# Designing a minibinder for a Bacillaceae helix-turn-helix protein

Target, a helix-turn-helix protein from Bacillaceae: MEEKLVFKKSFGKCLRQKRTESKLTLQQLGLKADLDDNYIGKIERGQKIPSVYIFTKLSESLDLNLQYFLHEVKEEMESELSSKKWQRLH

Starting binder: MTEILRQFRISRERSPAQRRLLRGLLIQVREWASDARRLLASGRLGGRERRQIERHLRAMEEELAAAEQ

Predicted starting complex, target first:
């Protein structure tokens, strides 16, 4: 349960970082990727995980490499693990 | 990519909690790989989409294989 929550939050945070680095609003990314900007927002807030098809559209729009992106997600998850917030939940 | 994975392995002493978190990520990668194989078999992808999803599937398979060592 909490592993899935930490993964979703970390994934969304990393995606937001890539969007911000590309200097795109949610609306601009939605138009570029042909996706609903509200759905992208839910992903960034850790409420949804995209399908592989949807991720492919996002990765093309943001010029992401899957292996490198997953590496960044792993690092963010580990950062969340070492925080006092995670320790307090257990 | 190989250098990133090597550094991750060499620098890592994984606690039980870290291993549990990584399993959550790997479950998602397995689900994505399954979905990618279904999409590729469907014949409904354009050429560009097909090549992108093929590349992702290869990367996911490499990630899963590395994690099983």
């Amino acid at each position: 349960m909490e592993e899935k929550l930490v993964f979703k939050k970390s994934f969304g945070k990393c995606l937001r970082q890539k969007r911000t680095e590309s200097k795109l609003t949610l609306q601009q990314l939605g138009l570029k990727a042909d996706l609903d900007d509200n759905y992208i927002g839910k992903i960034e807030r850790g409420q949804k995980i995209p399908s592989v098809y949807i991720f492919t559209k996002l990765s093309e729009s943001l010029d992401l490499n899957l292996q490198y992106f997953l590496h960044e997600v792993k690092e963010e998850m580990e950062s969340e693990l070492s925080s006092k917030k995670w320790q307090r939940l257990h | 990519m190989t250098e990133i994975l090597r550094q991750f392995r060499i620098s890592r002493e994984r606690s039980p909690a870290q291993r549990r978190l990584l399993r959550g990520l790997l479950i998602q990668v397995r689900e994505w790989a399954s979905d990618a194989r279904r999409l590729l078999a469907s014949g409904r992808l354009g050429g560009r989409e097909r090549r992108q999803i093929e590349r992702h599937l290869r990367a996911m398979e490499e990630e899963l294989a590395a994690a099983e060592q």

All structures and rankings here come from computer predictions of the interface, not from measurements.

## The binder's second helix and the loops before it

What does R12E, a charge reversal in a binder loop, do?

Result: The mutant ranks about level with the start, which remains the running best. Neither side chain keeps a lasting contact with the target, so charge probably matters little here.

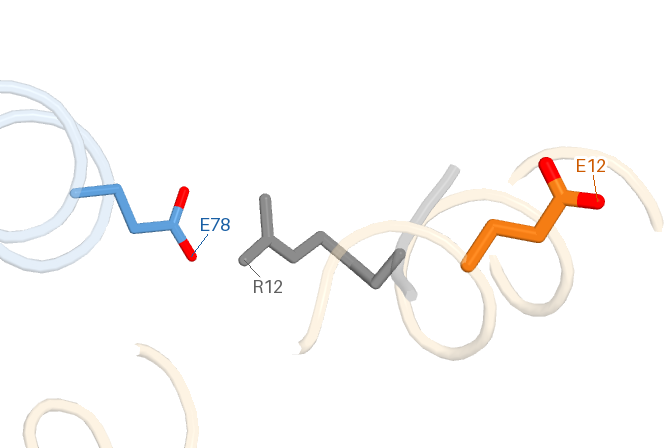
R12E near target E78, with the old side chain gray, the new one orange and the target residue blue. Here and below, any dashes link polar atoms that lie close in one sampled model; the text counts only contacts that most of the models share.

How does L21A, in the second helix, fare?

Result: It ranks higher and becomes the running best. Leucine touches target V6, M77 and L81, while alanine sits against M77 and E78. Nearby, binder Q18 gains target E78, and binder L25 shifts from target M77 to L70. The smaller side chain may let the helix settle differently in this design.

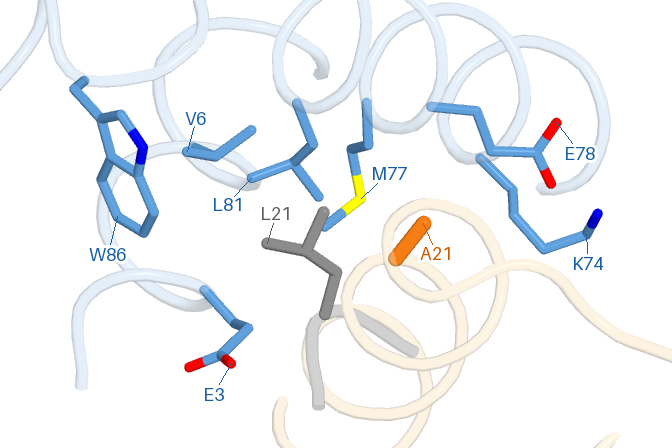
L21A among target residues including V6, M77, E78 and L81.

What happens with R23Y, on the same helix?

Result: The ranking hardly moves, and arginine stays. Tyrosine rests against target E3, which arginine only grazes, but this brings no evident advantage.

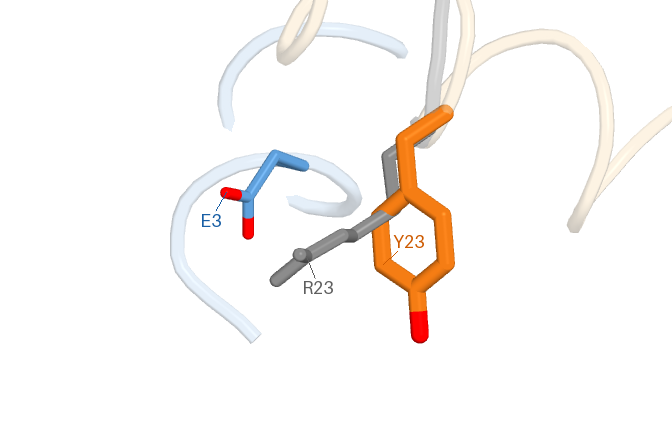
R23Y beside target E3.

Does T2H, at the binder's N-terminus, matter?

Result: It ranks about the same and is dropped. Neither threonine nor histidine engages the target consistently.

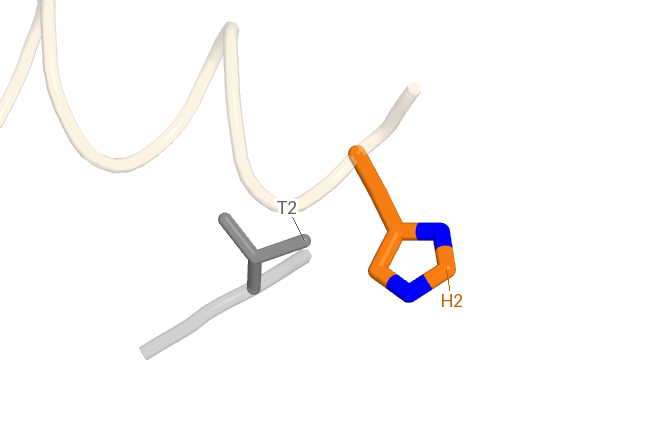
T2H, with the old binder overlaid on the new pose and no target residue close enough to draw.

What about R23F, back on the second helix?

Result: The mutant roughly ties with the running best and is set aside. Like tyrosine, phenylalanine lies against target E3, and an acidic side chain probably offers either ring little.

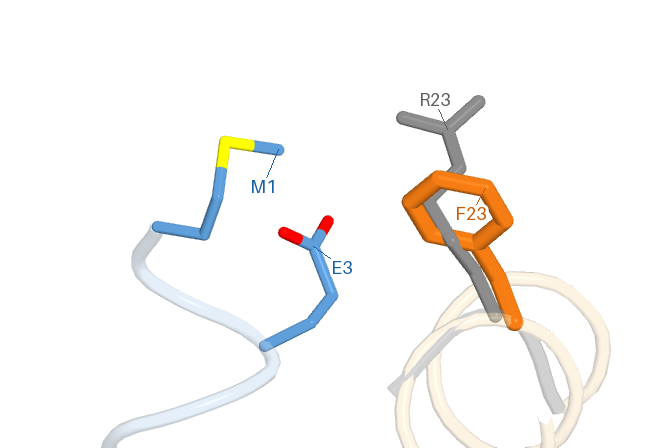
R23F with target M1 and E3.

## Around target Q67, F7 and M77

How does E62N, in the binder's third helix, compare?

Result: There is little change in rank, so glutamate stays. Asparagine loses the hydrogen bond to target Q67 and finds no replacement, suggesting that this bond is dispensable.

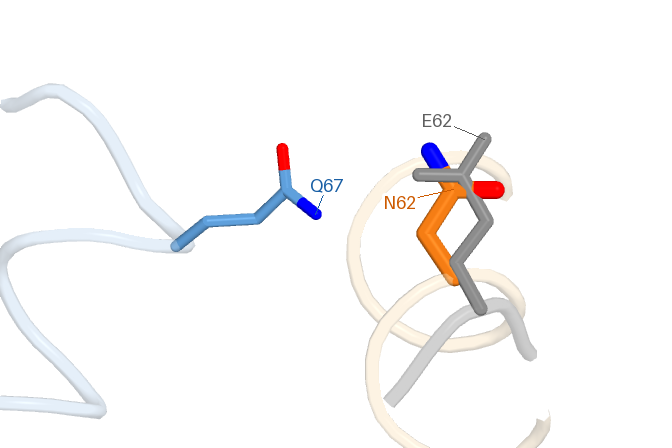
E62N near target Q67.

What does G24A do in the second helix?

Result: This swap ranks higher and is carried forward. Glycine only brushes target E3, F7 and M77, whereas alanine nestles against F7 and M77. Binder W32 also gains contact with target P50, L66 and L70. The added methyl may fill a small hydrophobic gap, and alanine generally favors a helix more than glycine does.

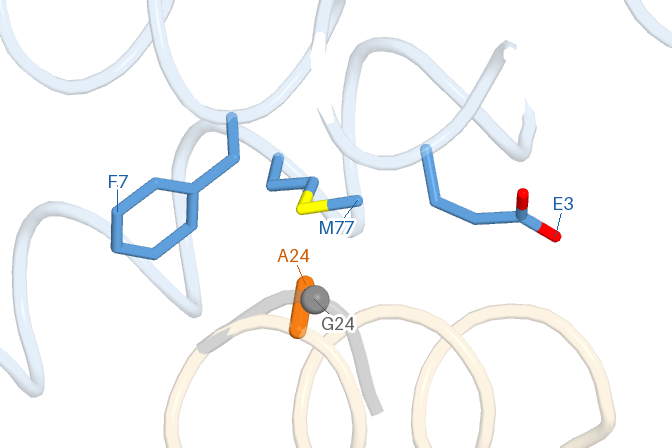
G24A with target E3, F7 and M77.

What if A24G and D35Y are combined on that helix?

Result: The pair ranks about level, and neither swap is kept. Position 24 loses its close fit with target F7 and M77. Tyrosine 35 touches target S51 and V52 but gives up aspartate's hydrogen bond to the V52 backbone. The effects might offset each other, but this mutant cannot separate them.

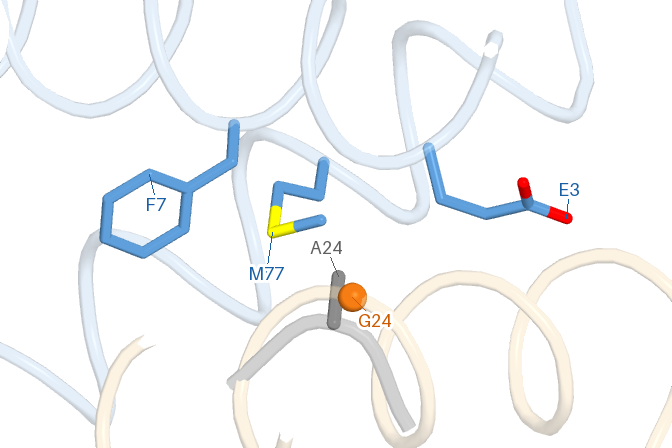
A24G with target E3, F7 and M77.

How does Q18Y, early in the second helix, fare?

Result: Its rank is much the same, and glutamine stays. Glutamine touches target E78, and tyrosine adds M77 and L81. However, binder R20 loses its contacts with target E2 and L81, and binder A21 loses target E78, so the ring may simply redistribute the packing.

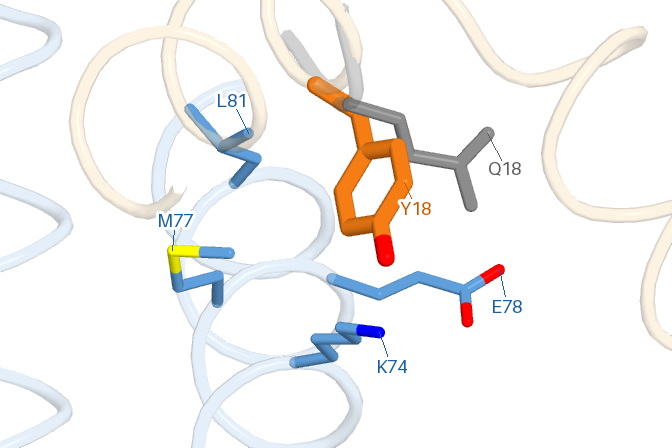
Q18Y near target K74, M77, E78 and L81, with the old binder overlaid on the new pose.

What comes of pairing Q28L in the second helix with E63I in the third?

Result: The mutant ranks higher, and both swaps join the running best. Leucine 28 keeps glutamine's contact with target F7 and adds F11, a plausible match of hydrophobic surfaces. Isoleucine 63 still touches target Q67 but loses glutamate's hydrogen bonds to Q67 and H71. Binder I4 now meets target Q67, Y68 and H71. Neither swap can be credited alone.

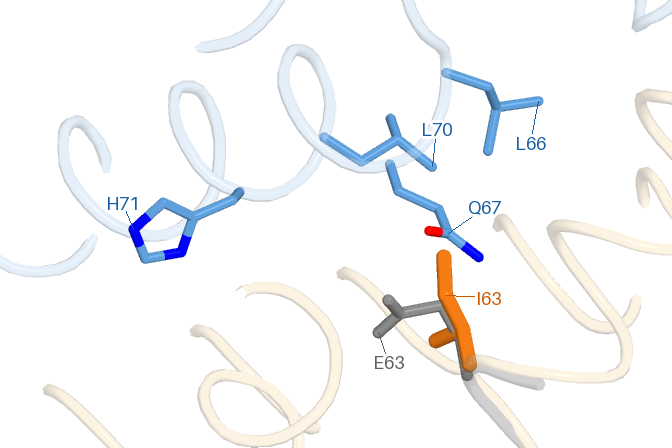
E63I with target L66, Q67, L70 and H71.

What does A21L, restoring the starting residue, do now?

Result: The ranking barely shifts, and alanine is retained. Leucine reaches target E3, V6, M77 and L81 in place of alanine's M77 and E78. Alanine's earlier advantage therefore seems to depend on the surrounding sequence, since leucine can be accommodated here.

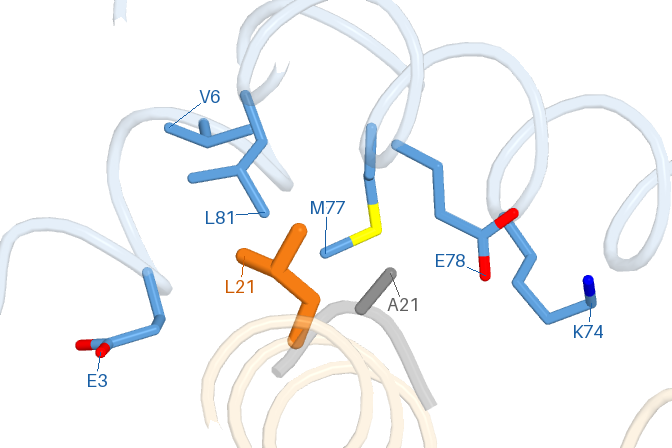
A21L among target residues including E3, V6, M77 and L81.

Does A59G, in the third helix, make a difference?

Result: It ranks alongside the running best and is not adopted. Glycine loses alanine's packing against target Q67 but preserves the backbone hydrogen bond to it, so the methyl appears to contribute little.

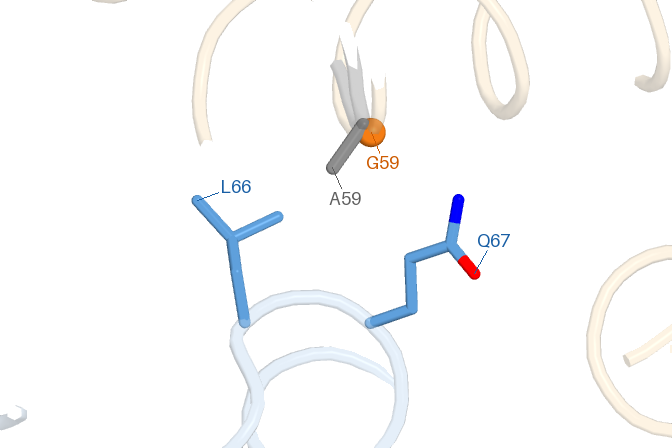
A59G beside target L66 and Q67.

How do A21L and A24S fare together in the second helix?

Result: They leave the rank about unchanged, and both alanines stay. Leucine 21 again spreads across target E3, V6, M77 and L81, now also reaching W86. The more polar serine 24 touches target E3 instead of F7 and M77. Leucine might compensate for that lost packing, though the contacts do not settle this.

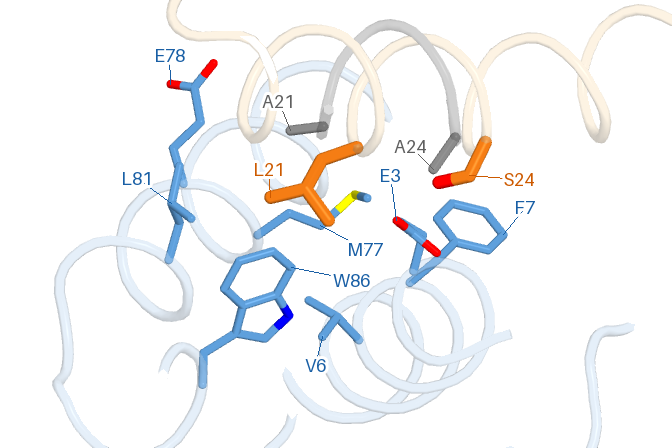
A21L and A24S among target residues including E3, F7, M77 and W86.

## The target's aromatic patch and the interface edges

What happens when L28A in the second helix accompanies E49I in the third?

Result: The mutant ranks about the same, and neither swap is carried forward. Alanine 28 keeps target F7 but loses F11. Isoleucine at binder position 49 gives up the hydrogen bond to target Y53, while staying against its ring and adding T56. Packing gained at one site may balance packing lost at the other.

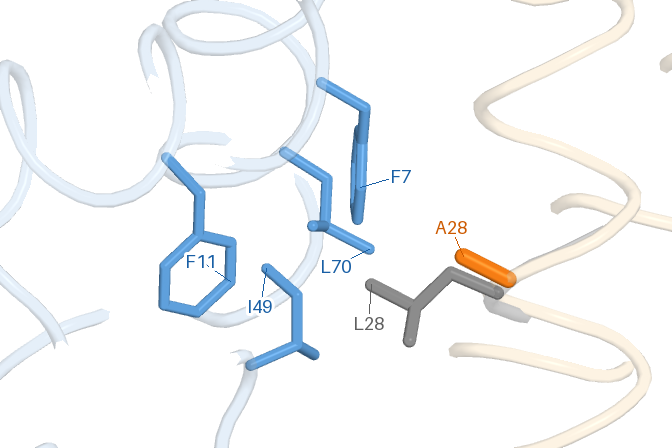
L28A with target F7, F11, I49 and L70.

What does the second-helix swap D35Y do alone?

Result: It ranks roughly level, so aspartate remains. Tyrosine leans on target S51 and V52, where aspartate now only skims V52, but binder W32 loses its packing against target P50. Tyrosine shows no clear benefit here, which casts doubt on its having offset A24G earlier.

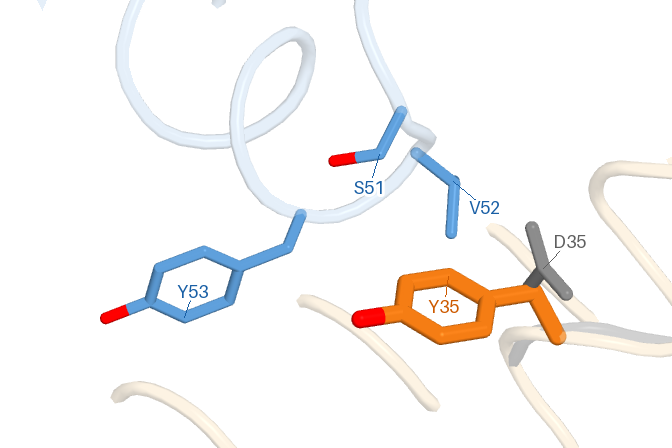
D35Y with target S51, V52 and Y53.

How does A17I, near the start of the second helix, compare?

Result: The rank is essentially unchanged, and the running best stands. Isoleucine extends alanine's contact with target L81 to E78 and S82, while binder R23 loses a salt bridge to target E3. Extra bulk at this edge seems merely tolerated.

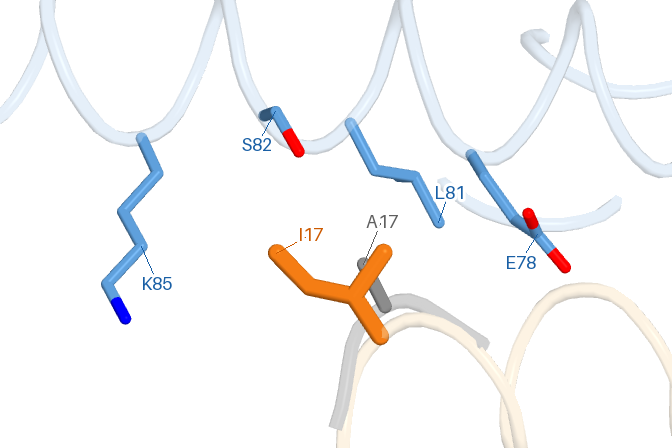
A17I with target E78, L81, S82 and K85.

## The whole interface

The best design overall carries L21A, G24A, Q28L and E63I, and it ranks far higher than the start.

Final binder: MTEILRQFRISRERSPAQRRALRALLILVREWASDARRLLASGRLGGRERRQIERHLRAMEEILAAAEQ

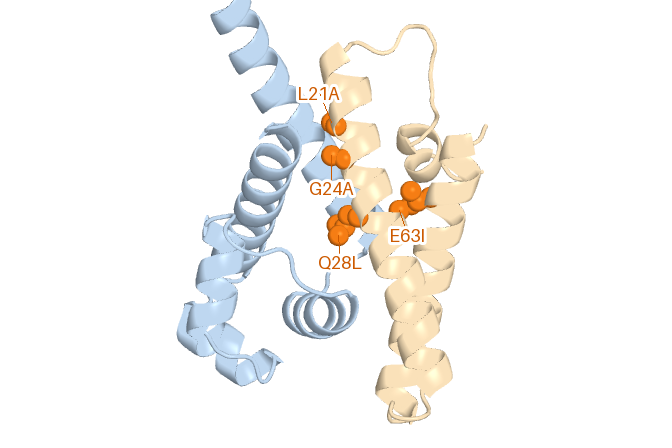
The final complex, with the target pale blue, the binder pale orange and the side chains that differ from the start as orange spheres.

The predictions favor a hydrophobic face on the binder's second helix. A small alanine at 24 fits against target F7 and M77, and leucines at 25 and 28 together cover target F7, F11 and L70. Binder W32 lies among target F11, V52, F55 and L66 and hydrogen-bonds to the P50 backbone. Alanine at 21 helps in the starting design, though leucine does about as well later. Leucine 28 is favored together with isoleucine 63, which rests on target Q67, but neither is shown to be essential.

Around this face, binder I4 and F8 meet target H71, while binder I53, H56 and M60 cover target T56 and L66. Binder R20 and R23 pair with the acidic target E3, and binder R48 with target E60. Apart from R23, which is replaceable, these residues are never swapped, so their roles, like those of L25 and W32, are inferred from the modelled structure.

The predictions favor keeping this close nonpolar fit over adding bulk at binder positions 17, 18, 23 or 35, or altering loop positions 2 and 12. Avoid judging a swap by its added contacts alone, since larger side chains repeatedly touch more of this target without ranking higher.